Binding a helix and its neighbouring strands on a YciI-like protein

The site on this YciI-like protein from Thalassovita posed a mixed chemical problem. Methionine, leucine and valine formed a greasy helical surface, with acidic residues along one border and arginines along another. A binder had to cover the nonpolar patch while leaving those charges with water or a partner.

Target sequence: MSDPKSIFLVDIEYIAETDAVMAQLDAHMEFVGAGFANGDFLVAGRKMPRTGGVILARGTSKAAVEELMANDPFATSGVAQITVTEFWAGTVQDGLAEALNAALI

Starting minibinder, 86 residues: SLERALKYQFLYFLNWFEPDEDEDEDVDEDAEEEFEEIIEYIRRSKSPRIRYFYRLFRRRLYRNRRKFRNRRPSDYLKRFVAKLLR

The two are predicted to dock like this:
Amino acid sequence: MSDPKSIFLVDIEYIAETDAVMAQLDAHMEFVGAGFANGDFLVAGRKMPRTGGVILARGTSKAAVEELMANDPFATSGVAQITVTEFWAGTVQDGLAEALNAALI
Amino acid sequence: SLERALKYQFLYFLNWFEPDEDEDEDVDEDAEEEFEEIIEYIRRSKSPRIRYFYRLFRRRLYRNRRKFRNRRPSDYLKRFVAKLLR
């Protein structure tokens, strides 16, 4: 079980051609929306340049977040490689700390 | 809730299709026309979910209107609006 300060950096890297990635995009965006709605995801955005995406997630453990992300249509279809890094959000900007604590159960 | 999920799905969509500084956009006149048709449909809709969506996002739709001159973002918006009816 992860420390309450844990945030999980989810790194999404496209490994298929653009058309294959685009074919999965509707389902992927639905998955992301659901993650925000249930509190799993704190931040999500595409990379600059557009080689993938990044999600900052909450979860009970690295393994639990990896299991969640294995259900991402980008992962199930094989168009992206997804890796998860656990880190402690030990230093947090004023204002953001309150938002992060509100997301904690 | 479904509404909350749809809210974040739409915000993520807008950000995902934001072009890089050096990306050129291929203007598709049919996509732009279809976008205008979708906006008019949304504005006149009696669907509570579509009315909620429009109230929440109409300014963002306007600010991002140039994005919908492109085929893929315009097509996505059309599919997203259709999903609101289900």

All structures and outcomes described here were computed from predicted interfaces, and none was measured. Each step edited the running best, initially the starting design.

The first step combined Q9G, E23S and R72Q. Binder Gln9 had rested against target Met29 and Glu30, while Glu23 and Arg72 paired with target Arg50 and Asp19, respectively. Predicted binding was far lower, and no reliable complex emerged. Glycine may have loosened the first helix just as the charge pairs were removed.

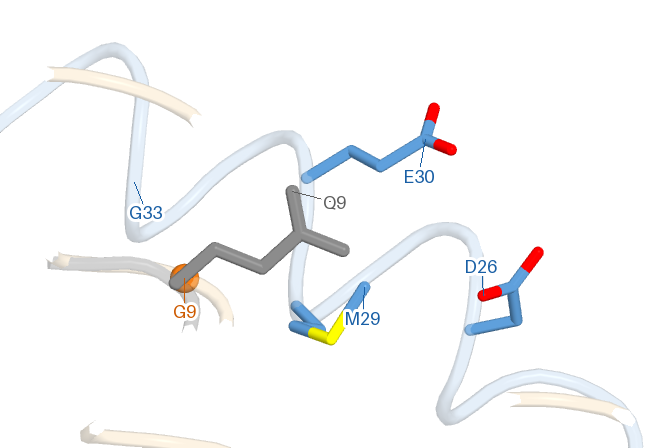
Q9G near target Met29 and Glu30, with the old side chain gray, the new one orange and target residues blue. In every panel, a dashed line is a polar contact in that particular model; the discussion ignores those that don't recur across predictions.

Next came Y12V, F13Y, N15D and F17W. Binder Tyr12 had hydrogen-bonded to target His28 and lain against Met29, Val32, Ala44 and Gly45. The phenylalanines covered target Met22, Leu25 and Met29, and Asn15 grazed target Arg46. These edits severely compromised predicted affinity. The binder could not be placed confidently, perhaps because valine lacked tyrosine's reach.

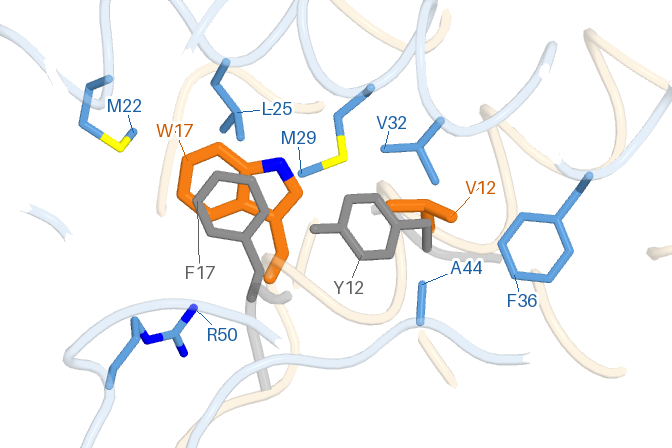
Y12V and F17W with target Met22, Leu25, Met29 and Val32.

R4F, F17W, R79I and K83Y replaced binder Arg4, which hydrogen-bonded to the target's Ala37 backbone, Phe17 on the greasy patch, and Arg79 and Lys83, which paired with target Asp26 and Glu30. The set was a heavy loser for predicted binding. Its docking was uncertain, plausibly for want of these polar links.

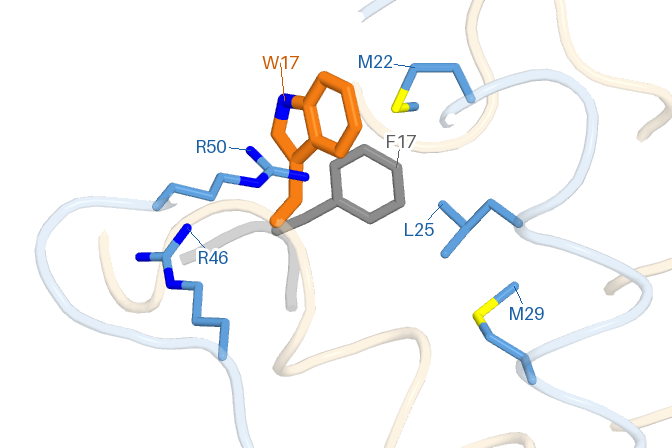
F17W beside target Met22 and Leu25.

In S1V, N15Q, P19Q and R72L, the first three positions had only brushed the target, whereas binder Arg72 touched target Met22 as well as Asp19. The prediction made this a likely setback. Leu72 kept only the methionine contact. New links formed to target Arg46 and Arg50, but binder Trp16 lost its hydrogen bonds to target Tyr14 and Arg50, which may have outweighed them.

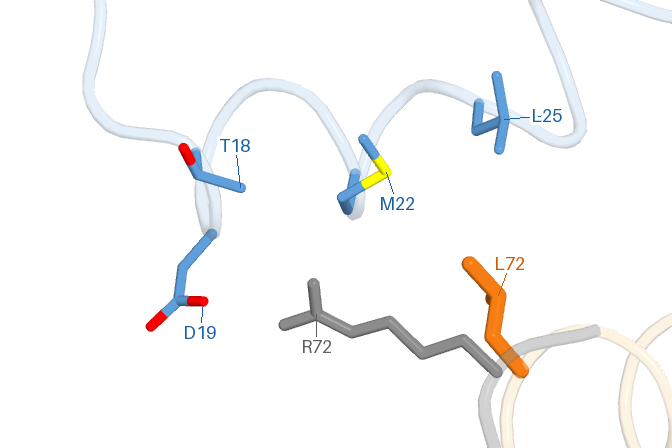
R72L near target Asp19 and Met22.

R4G, Y12F, W16Y and P19H followed. Binder Trp16 had the broadest reach of the four, lying among target Tyr14, Met22, Leu25, Met29, Arg46 and Arg50. This variant was expected to bind far less tightly than the running best. It had no dependable bound structure; the lost tyrosine hydroxyl and indole were both possible causes.

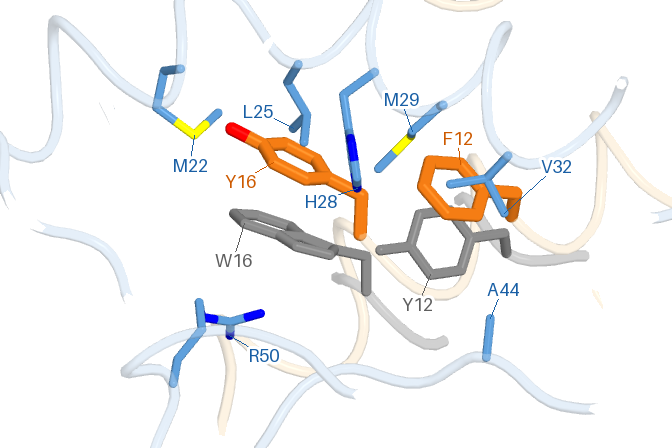
W16Y and Y12F laid onto the earlier design's pose, near target Leu25, His28 and Met29.

Y8F, Q9A and P19E altered binder Tyr8, which leaned on target Phe36, along with Gln9 over target Met29 and the lightly engaged Pro19. The variant bound much worse in the prediction, with no settled orientation. Alanine suits helices, so trimmed contacts or a loop freed of proline seemed likelier causes than helix damage.

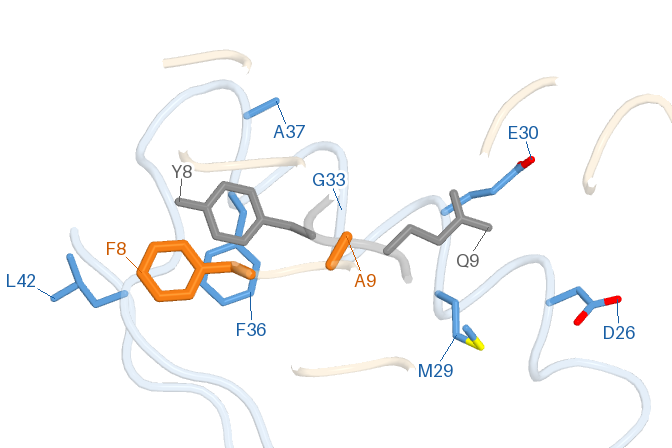
Y8F and Q9A with target Met29, Glu30 and Phe36.

A5V, Y12W and N15W enlarged binder Tyr12, beside target His28, and two residues that skimmed target Gly33 and Arg46. Computed binding was far lower. No trustworthy complex was found, and the added bulk may have held the helix off the surface.

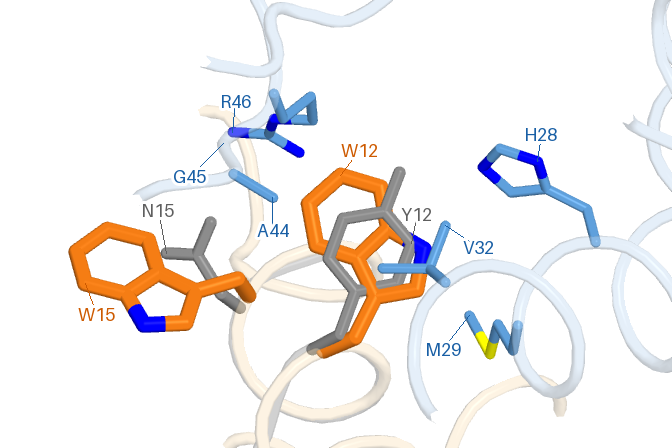
Y12W and N15W near target His28, Val32 and Arg46.

Y12F, E23D, Y76I and R79K changed the binder's partners for target His28, Arg50 and Asp26, including Tyr76, which lay across target Asp26 and Met29. The edits sharply compromised modelled affinity and left the placement unresolved. Although charges were conserved, shorter side chains and the missing hydroxyl at position 12 may have broken polar contacts.

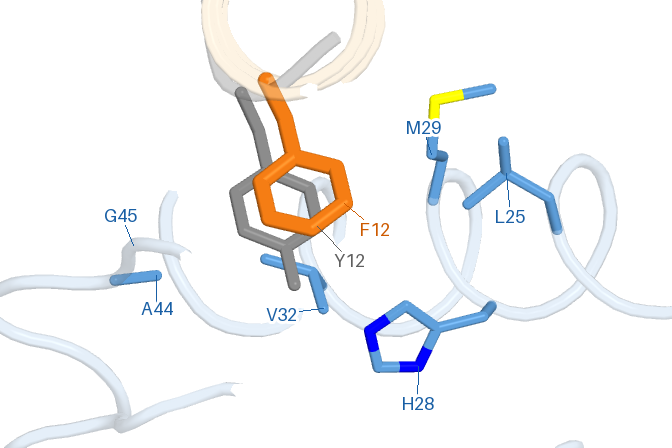
Y12F among target His28, Met29 and Val32.

Y12I, F13N and E23A replaced two rings touching target Met29 and the acid paired with target Arg50. This combination was a major loser for predicted binding. No clear binding mode remained, possibly because too little nonpolar surface was left to cover the methionine.

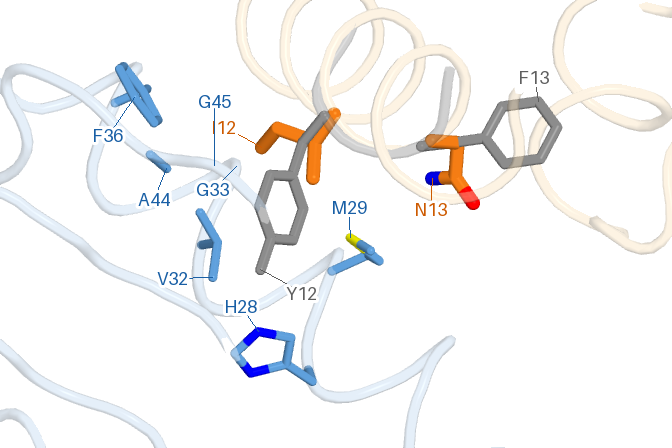
Y12I and F13N near target His28 and Met29.

A5Y, W16Y and E18I involved binder Ala5, close to target Gly33, and Trp16 and Glu18, which both made backbone hydrogen bonds with target Arg50. By computation this was likely a large setback. The geometry was unreliable, but crowding at position 5 or the smaller ring at 16 could have contributed.

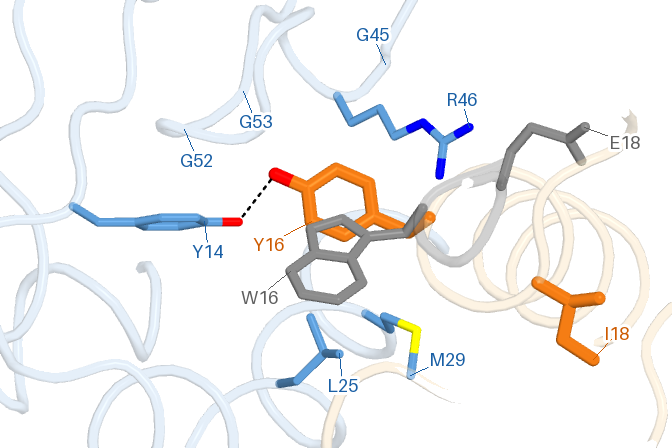
W16Y and E18I with target Tyr14, Leu25 and Arg46.

Q9T, R72D and Y76F changed two binder residues touching target Met29 and reversed the charge facing target Asp19. The variant was predicted to bind far less tightly than the running best. Thr9 added a hydrogen bond to the target's Met29 backbone, but Phe76 lost contact with that methionine and Asp72 formed no salt bridge. Repulsion between the aspartates was a plausible cost.

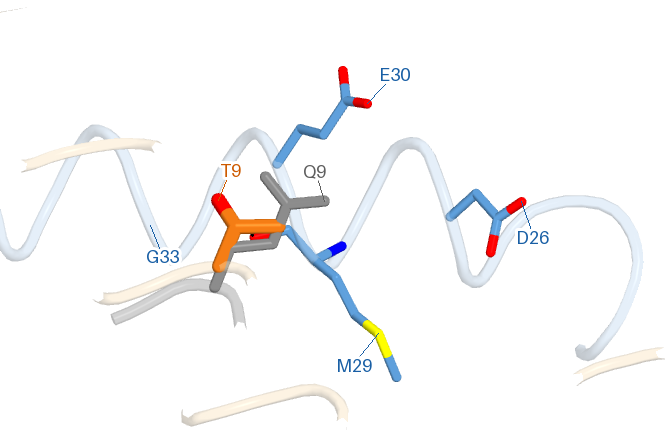
Q9T beside target Met29 and Glu30.

E3L, F17I, R72W and R86Q altered binder Phe17 and Arg72, both against target Met22, and two positions without lasting contacts. The variant bound better in the prediction and became the running best, carrying all four edits forward. Trp72 spread over target Met22, Leu25 and Met29, while Ile17 merely grazed target Arg50. The indole apparently took over the patch vacated by Phe17, offsetting lost salt bridges to target Asp19 and Arg50.

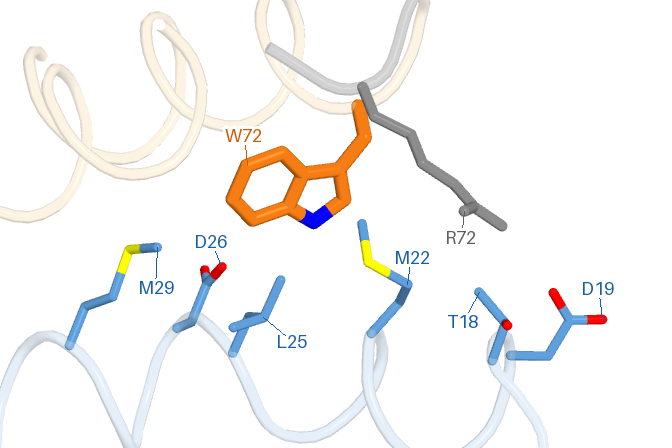
R72W with target Met22, Leu25 and Met29.

S47H, W72R and Q86R exchanged that indole on the greasy patch and two loop residues with no persistent target contact. Predicted binding was lower. The restored Arg72 touched only target Met22 and did not recover its salt bridge. This supported a role for tryptophan, although position 86 had changed alongside it both times.

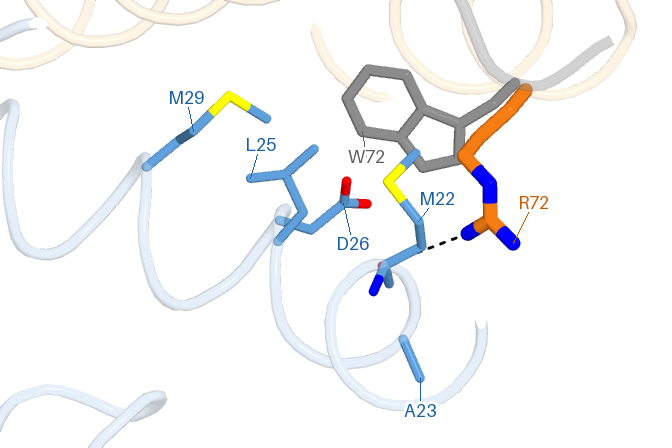
W72R near target Met22, Leu25 and Met29.

R4A, Q9N, P19D and R79Y replaced the binder's loop proline and its contacts with target Ala37, Met29, Glu30 and Asp26. The edits greatly compromised expected affinity, and no credible arrangement resulted. Losing both arginines' polar links may have been responsible.

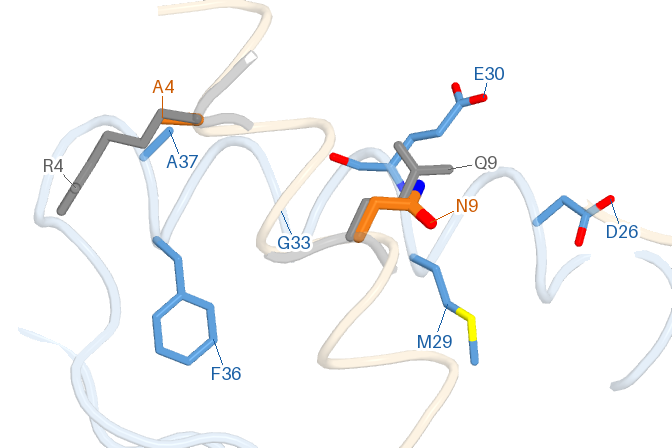
Q9N and R4A with target Met29, Glu30 and Ala37.

Y8P, Q9H and Y76F changed side chains resting on target Phe36, Met29, Glu30 and Asp26. In predicted binding, the set lost by a wide margin. The complex was poorly defined, and proline, lacking a backbone amide hydrogen, probably disturbed the first helix.

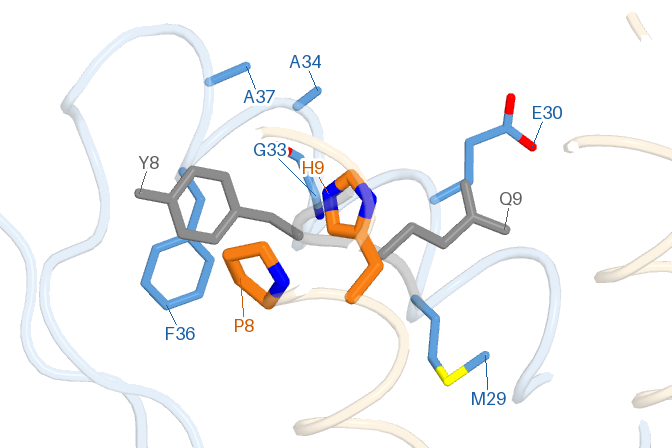
Q9H and Y8P near target Met29, Glu30 and Phe36.

R4Q, F13E and E21A affected binder Arg4 at target Ala37, Phe13 at target Met29, and an unengaged loop residue. The calculation pointed to a severe setback and gave no secure placement. A carboxylate against methionine would plausibly have paid for shedding water without gaining a partner.

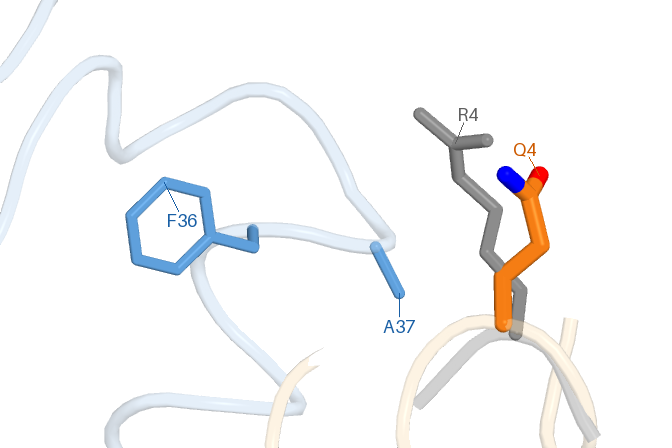
R4Q beside target Phe36 and Ala37.

L6R, D24E and L56V changed three binder residues that had no consistent contact with the target. The variant was predicted to bind more tightly than the running best, and replaced it. Arg6 formed a salt bridge with target Glu30, while Glu24 and Val56 stayed unengaged. Binder Asn15 gained a hydrogen bond to the target's Arg46 backbone, and Tyr12 and Trp16 settled against target Gly45 and Arg46, though Trp72 left target Met29. The new charge pair was the simplest explanation, but it was not tested alone.

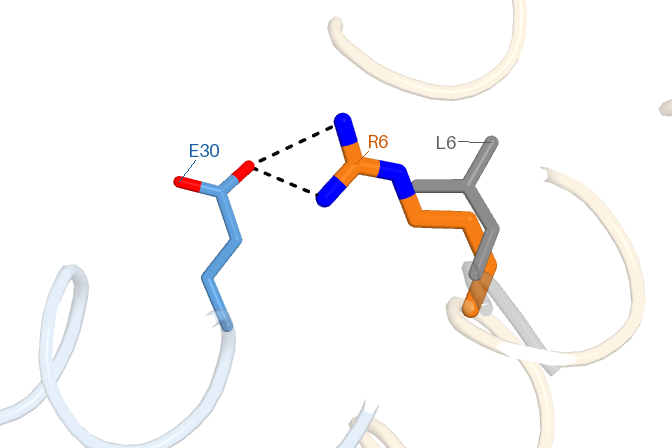
L6R beside target Glu30.

This design was the overall best, with far better predicted binding than the start and a confidently modelled interface. It carried E3L, L6R, F17I, D24E, L56V, R72W and R86Q.

Final sequence: SLLRARKYQFLYFLNWIEPDEDEEEDVDEDAEEEFEEIIEYIRRSKSPRIRYFYRVFRRRLYRNRRKFRNRWPSDYLKRFVAKLLQ

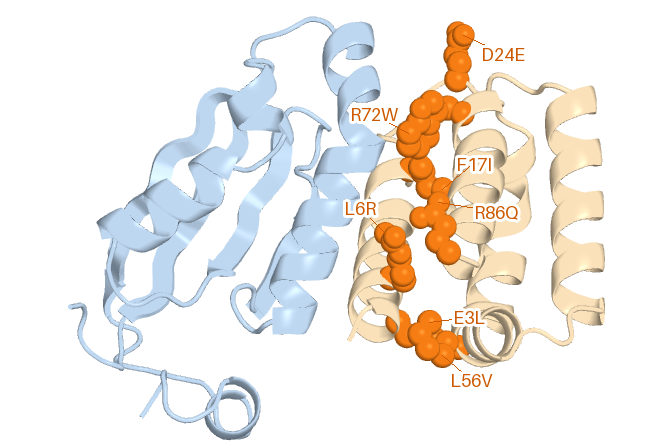
The final complex, with the target pale blue, the binder pale orange and side chains that differ from the start as orange spheres.

The predictions favored an aromatic centre bordered by complementary charges. On the binder's first helix, Tyr8 and Phe13 covered target Phe36 and Met29, while Tyr12 and Trp16 combined packing with hydrogen bonds to target His28 and Tyr14. On the fourth helix, the broad rings of Trp72 and Tyr76 covered target Met22, Leu25 and Met29. Around them, binder Arg6, Arg79 and Lys83 met target Asp26 and Glu30, binder Asp20 and Glu23 met target Arg46 and Arg50, and binder Arg4, Asn15 and Glu18 made hydrogen bonds involving backbone groups. Because edits always came in groups, individual requirements remained inferences. Within that limit, the predictions favored keeping Arg4, Gln9, Tyr12 and Trp16, and avoiding glycine or proline in the first helix, polar replacements for Phe13, and the loss of positive charge opposite target Asp26 and Glu30.